# Fitting a nanobody to a VapC toxin

How does a binder cover a surface that is partly greasy and partly charged? This site mixes leucine and methionine with arginine and glutamate, so nonpolar side chains must fit together without stranding charges away from water. The target is a VapC family toxin from a type II toxin-antitoxin system of Alphaproteobacteria, and the binder is a 115-residue nanobody. Every structure and binding outcome here is computed, and none has been measured.

Target: MMKAPLKGYLLDTVVLVWFINDDPKLSPTVARLIQNTDARVWVSAASAYELSFKYAKGLLPEAEPLVERFKQVKFVYQFEELAISTRAARLAATFERDNTTADPLRNMIAAQAMTEGLVLITVDDCEDLLGLEYLMVGQ

Starting nanobody: EVQLVESGGGLVQAGESLRLSCAASGSLSNAEMVGWYRQPPGKQREGVAAIYPAVGPQYAESVKGRFAISKANAKNTVYLQMNSLRPEDTAVYYCKVYVDGTDYWGQGTQVTVSS

Predicted complex (target, then binder):
Amino acid sequence: MMKAPLKGYLLDTVVLVWFINDDPKLSPTVARLIQNTDARVWVSAASAYELSFKYAKGLLPEAEPLVERFKQVKFVYQFEELAISTRAARLAATFERDNTTADPLRNMIAAQAMTEGLVLITVDDCEDLLGLEYLMVGQ
Amino acid sequence: EVQLVESGGGLVQAGESLRLSCAASGSLSNAEMVGWYRQPPGKQREGVAAIYPAVGPQYAESVKGRFAISKANAKNTVYLQMNSLRPEDTAVYYCKVYVDGTDYWGQGTQVTVSS
């Protein structure tokens, strides 16, 4: 297990949705980490955009708590919101996706983790993103 | 529009050092990323080291403490200092630069580390 990071964890969008819905794809060990860490747990503005967009189109009904009741979710789990800086956005644009997915929002979240010194909890294998500290989850 | 040419590869014994150079045909002052990748025999290409203005030099865990990346803007050149080389460092090494919204790659230089 990684030691608690000084600046906290950043959840990618899939991990956030799995956590809120108790999805078994998120192992109990990681779910307990997110619930019980003394470290800060961050949620990206990129996730907020993606979830609101998909939920409004009926493409992701399980996002309902994160779209309709996010203030309650933040309070219960002590999540903090992370805005996207231009510094993170410009970094994300450099992530050439030679062997990874071409998902701009996932790249944005990874860049936020790098610029803010956060540990990303993600479903993606991010080995090719040098300098990113991450915990790969799911399978 | 930017051409990259790697040099400095060769055959060395384990424990020795090499310095790779990547000469760019254009300015690197505005590059948002410069870096080195490698492709070991029979394996996929993997990242080795990169400089991003946003976060500075970054390294693969396998080379941390042994390799150092640098950029000389006056010479439009990116360097990779490789110390304490191991046989597993054997690969074709590629330079990559991201500038003006475009990725540019070199053709590669062979590094072979014998035991």

Residues are numbered sequentially along each chain, not by an antibody scheme. Each variant is built on, and compared with, the best design so far.

## 1. M33S/Y98F

True or false: M33S/Y98F is predicted to outperform the starting design. False, it underperforms.

The binder's Met33 in CDR1 rests on target Thr94, and its Tyr98 in CDR3 lies against target Ala93 and Thr94. The variant has no reliable pose. Serine may be too short to replace methionine, but the simultaneous loss of the tyrosine hydroxyl leaves the cause open. The starting design stays.

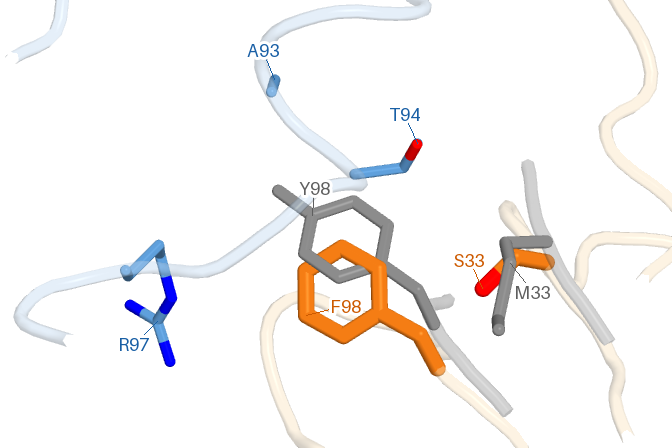
Y98F and M33S near target Ala93, Thr94 and Arg97, with old side chains gray, new ones orange and target residues blue. In every panel, a dashed line is a polar contact in that particular model; only those that persist from model to model count as bonds in the text.

## 2. E32D/D103K

Would E32D/D103K be expected to lose grip on the target? No, its predicted grip tightens.

In CDR1, the shorter Asp32 keeps the salt bridge that Glu32 makes with target Arg90, though not the packing. In CDR3, Asp103 sits near the like-charged target Glu96, whereas Lys103 hydrogen-bonds to the backbone of target Phe95. Relief of that repulsion is a plausible explanation, although neither change is tested alone. Both carry forward.

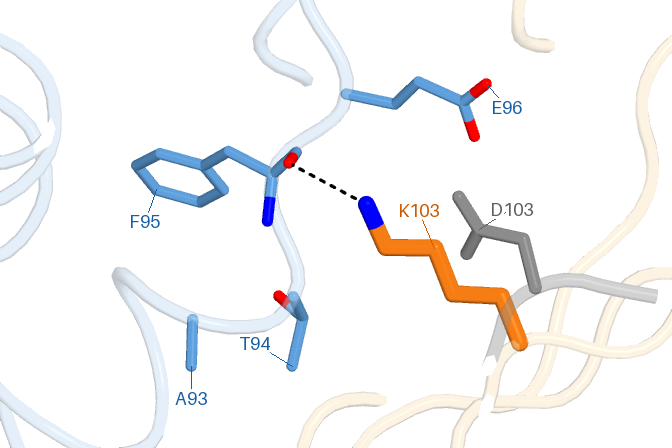
D103K beside target Ala93, Thr94, Phe95 and Glu96.

## 3. A50Y

Does A50Y hold the target more tightly in the model? Seemingly not; its grip loosens sharply.

The binder's Ala50 in CDR2 only grazes target Leu130. With tyrosine there, no convincing complex emerges, which suggests too little room for a large ring. Alanine stays.

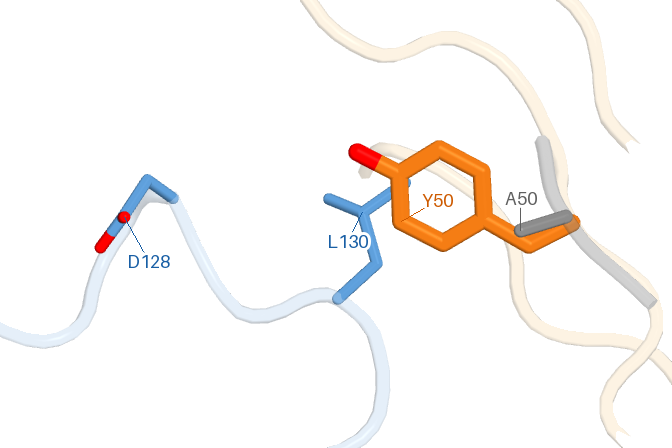
A50Y with target Asp128 and Leu130.

## 4. D32R/K96R

True or false: D32R/K96R would beat the best design so far in predicted binding. False, it falls far behind.

The binder's Asp32 pairs with target Arg90, and its Lys96 in CDR3 pairs with target Glu96. The variant finds no dependable pose. K96R preserves charge, while D32R puts a positive group opposite another, making it the likelier culprit. Neither is kept.

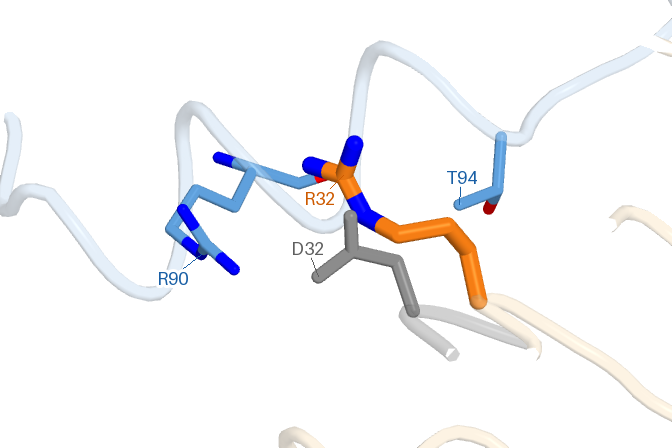
D32R with target Arg90 and Thr94.

## 5. K96R/K103Y

Would K96R/K103Y loosen the modelled grip? No, it stays about the same.

The binder's Arg96 loses the lysine's salt bridge to target Glu96 and makes no lasting contact. Tyr103 trades the hydrogen bond to target Phe95 for one to the Thr94 backbone, and also packs against that threonine. The binder's Tyr98 loses touch with target Ala93. Gains and losses may cancel, and both lysines remain.

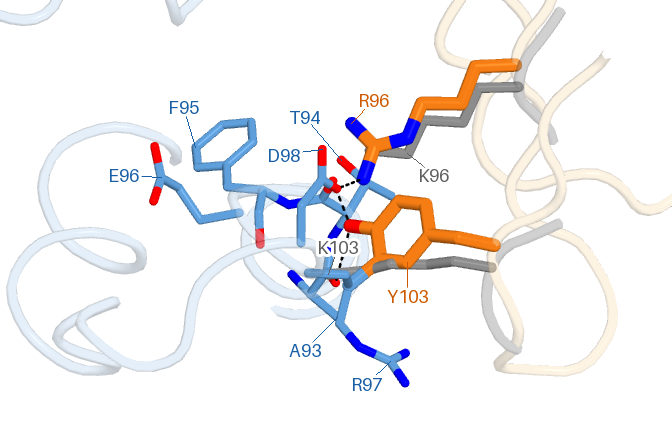
K103Y and K96R along the target stretch from Ala93 to Asp98.

## 6. M33E

Is M33E predicted to hold on more tightly? Seemingly yes.

Like methionine, the binder's Glu33 packs against target Thr94. The gains appear elsewhere: framework Tyr37 now meets target Glu96, and binder Lys96 hydrogen-bonds to the backbone of target Thr94. Glutamate may preserve the packing while letting its neighbors settle more favorably. It carries forward.

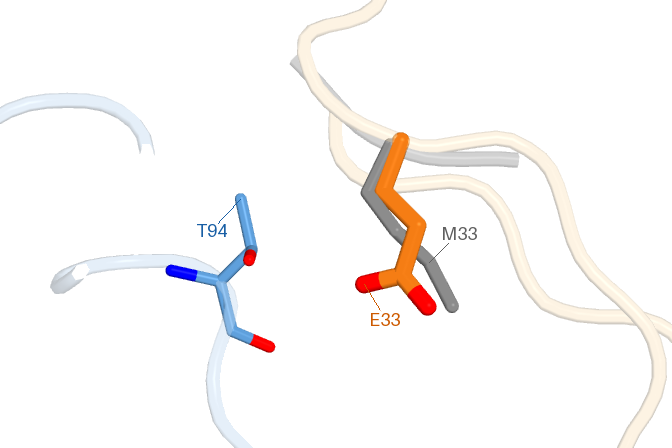
M33E beside target Thr94.

## 7. Y52R/K103E

True or false: Y52R/K103E should improve predicted binding. False, it does far worse.

The binder's Tyr52 in CDR2 lies against target Leu91. Its Lys103 by now packs and forms a salt bridge with target Glu96, besides bonding to the Phe95 backbone. The variant cannot be placed with confidence. Either change could be responsible, since one brings charge to a greasy contact and the other restores an acid near an acid. Both are dropped.

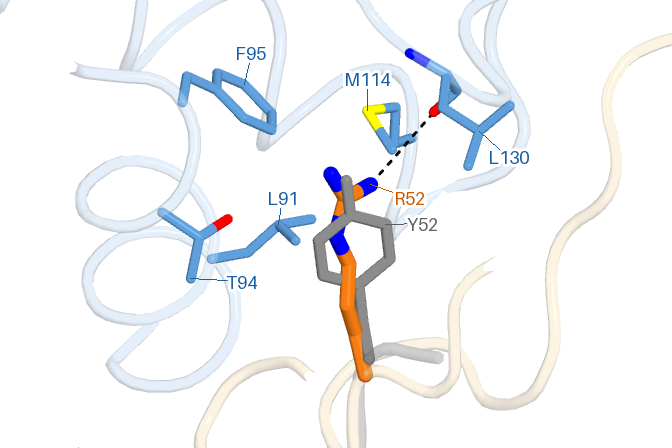
Y52R among target Leu91, Thr94, Phe95, Met114 and Leu130.

## 8. Y52L

Would Y52L lose grip in the prediction? Yes, by a wide margin.

Leucine might seem a natural partner for target Leu91, yet putting it in place of the binder's Tyr52 leaves no credible pose. Greasiness alone appears insufficient; the tyrosine's shape, reach or hydroxyl may matter. Tyr52 stays.

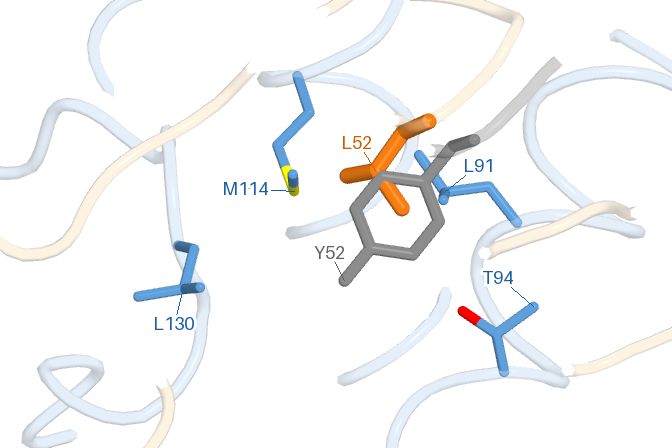
Y52L among target Leu91, Thr94, Met114 and Leu130.

## 9. E33I/Y59L

Does E33I/Y59L have a firmer computed hold? Seemingly not; it is much weaker.

The binder's Glu33 rests on target Thr94, while Tyr59 in CDR2 just brushes target Leu130 and Gly131. The variant's placement is uncertain. Branched isoleucine may fit poorly where methionine and glutamate both fit, but the lost ring could also matter. Neither change survives.

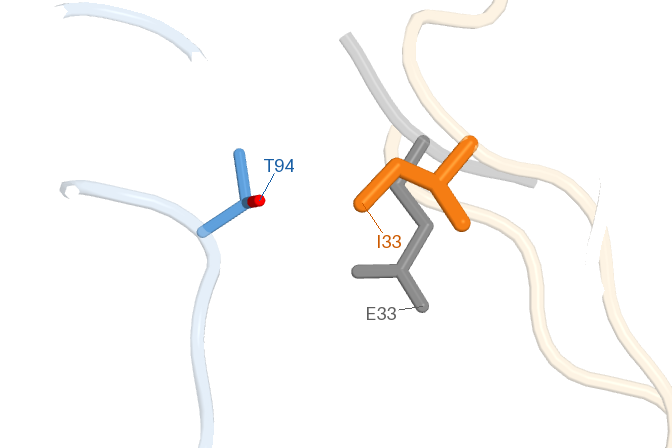
E33I next to target Thr94.

## 10. N30D/Y98F

True or false: N30D/Y98F is expected to bind better than the best design so far. True, it comes out ahead.

Binder position 30 in CDR1 has no persistent target contact as asparagine or aspartate. Phe98 lies against target Ala93 and Thr94 just as tyrosine does, so these contacts do not explain the gain. The hydroxyl seems dispensable here, which casts suspicion on M33S in the first variant. Both changes carry forward.

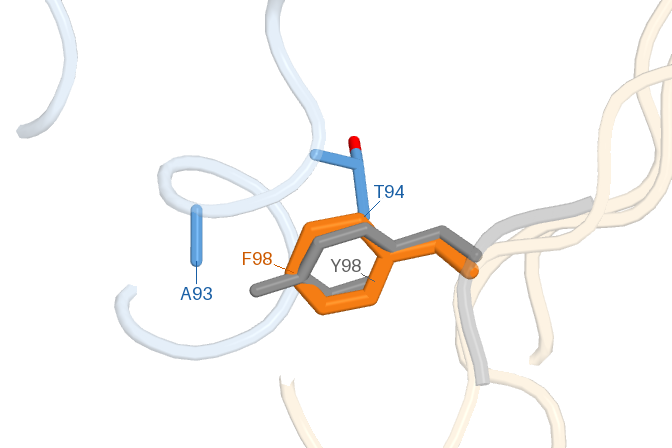
Y98F against target Ala93 and Thr94.

## 11. Y52F/Q58K

Would Y52F/Q58K be predicted to lose grip? Yes, it loosens greatly.

In CDR2, Tyr52 meets target Leu91, and Gln58 lies along target Leu130 and Gly131. No trustworthy pose remains after the changes. The tyrosine hydroxyl may matter, or lysine's charge may suit that uncharged patch poorly; this variant cannot separate the two. Both are discarded.

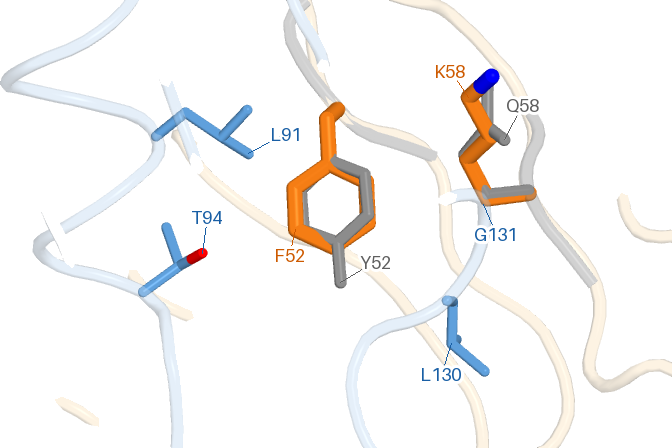
Y52F and Q58K laid onto the earlier design's pose, with target Leu91, Thr94, Leu130 and Gly131.

## 12. K103R

Does K103R cling more tightly in the model? Seemingly not; its grip stays similar.

The binder's Arg103 keeps the lysine's packing and salt bridge with target Glu96, and hydrogen-bonds to the backbone of target Ala93, Thr94 and Phe95. The extra bonds bring no clear benefit, perhaps because they replace bonds to water. Lysine stays.

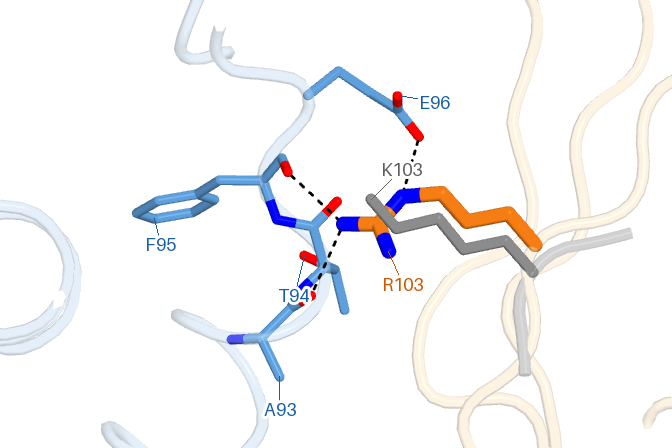
K103R with target Ala93, Thr94, Phe95 and Glu96.

## 13. Y52R/F98L

True or false: Y52R/F98L would bind better, going by the prediction. False, it does much worse.

Both changes remove a binder ring, Tyr52 from target Leu91 and Phe98 from target Ala93 and Thr94, and no secure pose results. Every variant replacing Tyr52 fares badly, so Y52R may suffice to explain this one, leaving the effect of F98L unknown. Both rings stay.

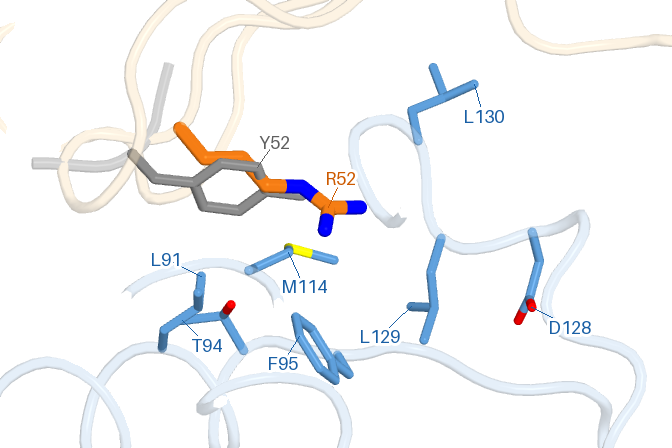
Y52R with target Leu91, Thr94, Phe95, Met114 and Asp128 to Leu130.

## 14. A54E

Would A54E give up some modelled grip? Yes, its hold loosens.

The binder's Ala54 in CDR2 nestles against target Leu91. Glutamate packs against target Arg87 instead, without forming a salt bridge. It apparently surrenders a snug nonpolar contact for too little in return, so alanine remains.

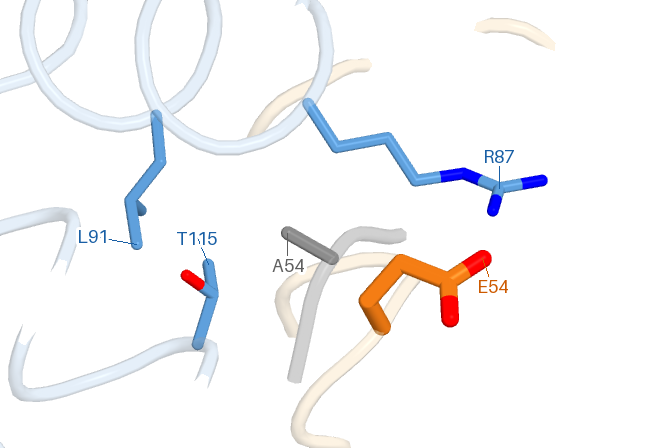
A54E near target Arg87, Leu91 and Thr115.

## 15. P53E

Is P53E expected to hold the target more tightly? Seemingly yes.

Neither proline nor glutamate at this CDR2 position keeps steady contact with the target, so the contacts offer no explanation. Removing proline might let the loop relax, or the acid might be drawn toward the target's arginines from a distance. The change is kept.

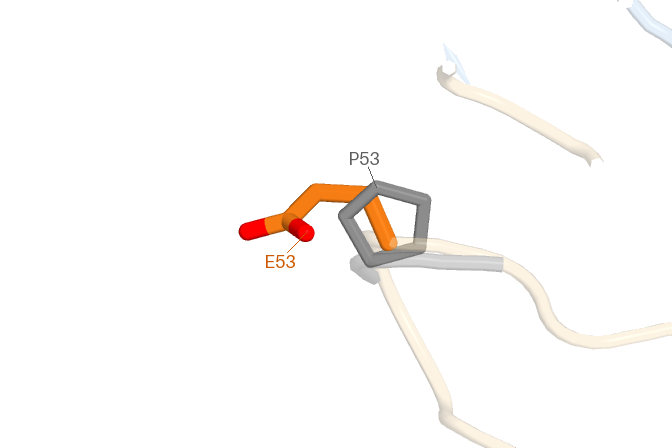
P53E, with no target residue close enough to be drawn.

## What does this target want from a binder?

The best design overall carries N30D/E32D/M33E/P53E/Y98F/D103K. It is predicted to bind far better than the starting nanobody, with a confidently modelled interface.

Final nanobody: EVQLVESGGGLVQAGESLRLSCAASGSLSDADEVGWYRQPPGKQREGVAAIYEAVGPQYAESVKGRFAISKANAKNTVYLQMNSLRPEDTAVYYCKVFVDGTKYWGQGTQVTVSS

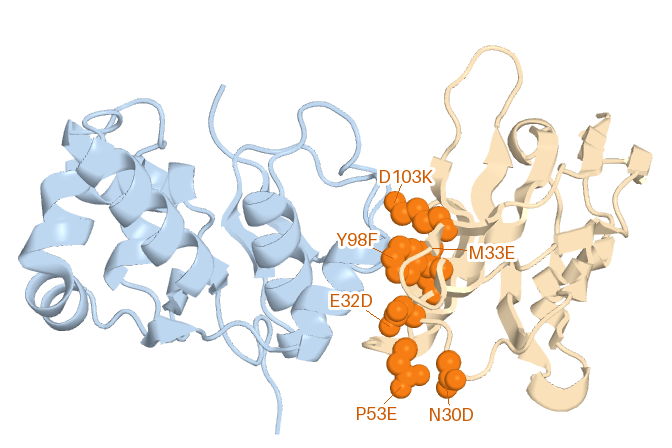
The final complex, with the target pale blue, the binder pale orange and side chains that differ from the start as orange spheres.

The predictions favor matching charges on either side of the site. An acid at binder position 32 pairs with target Arg90. Binder Lys96 and Lys103 pair with target Glu96 and bond to the nearby backbone, while framework Tyr37 and Trp105 pack against that glutamate. Arginine does about as well at 103, and the tie with K96R/K103Y suggests that backbone bonding and packing can stand in for charge.

Elsewhere, they favor close fit. Binder Glu33 and a ring at 98 cover target Thr94, with the ring also reaching Ala93. Binder Tyr52, Ala54 and Val55 surround target Leu91; the Ala54 backbone bonds to target Arg87, and Val55 extends to target Met114 and Thr115. Binder Gln58 rests on target Leu130 and Gly131. Acids at binder positions 30 and 53 accompany gains without steady contacts, though only P53E is tested alone.

The predictions argue against replacing Tyr52, adding bulk at 50 or placing glutamate at 54. On the less certain evidence of paired changes, they also disfavor serine or isoleucine at 33 and like charges facing target Arg90 or Glu96.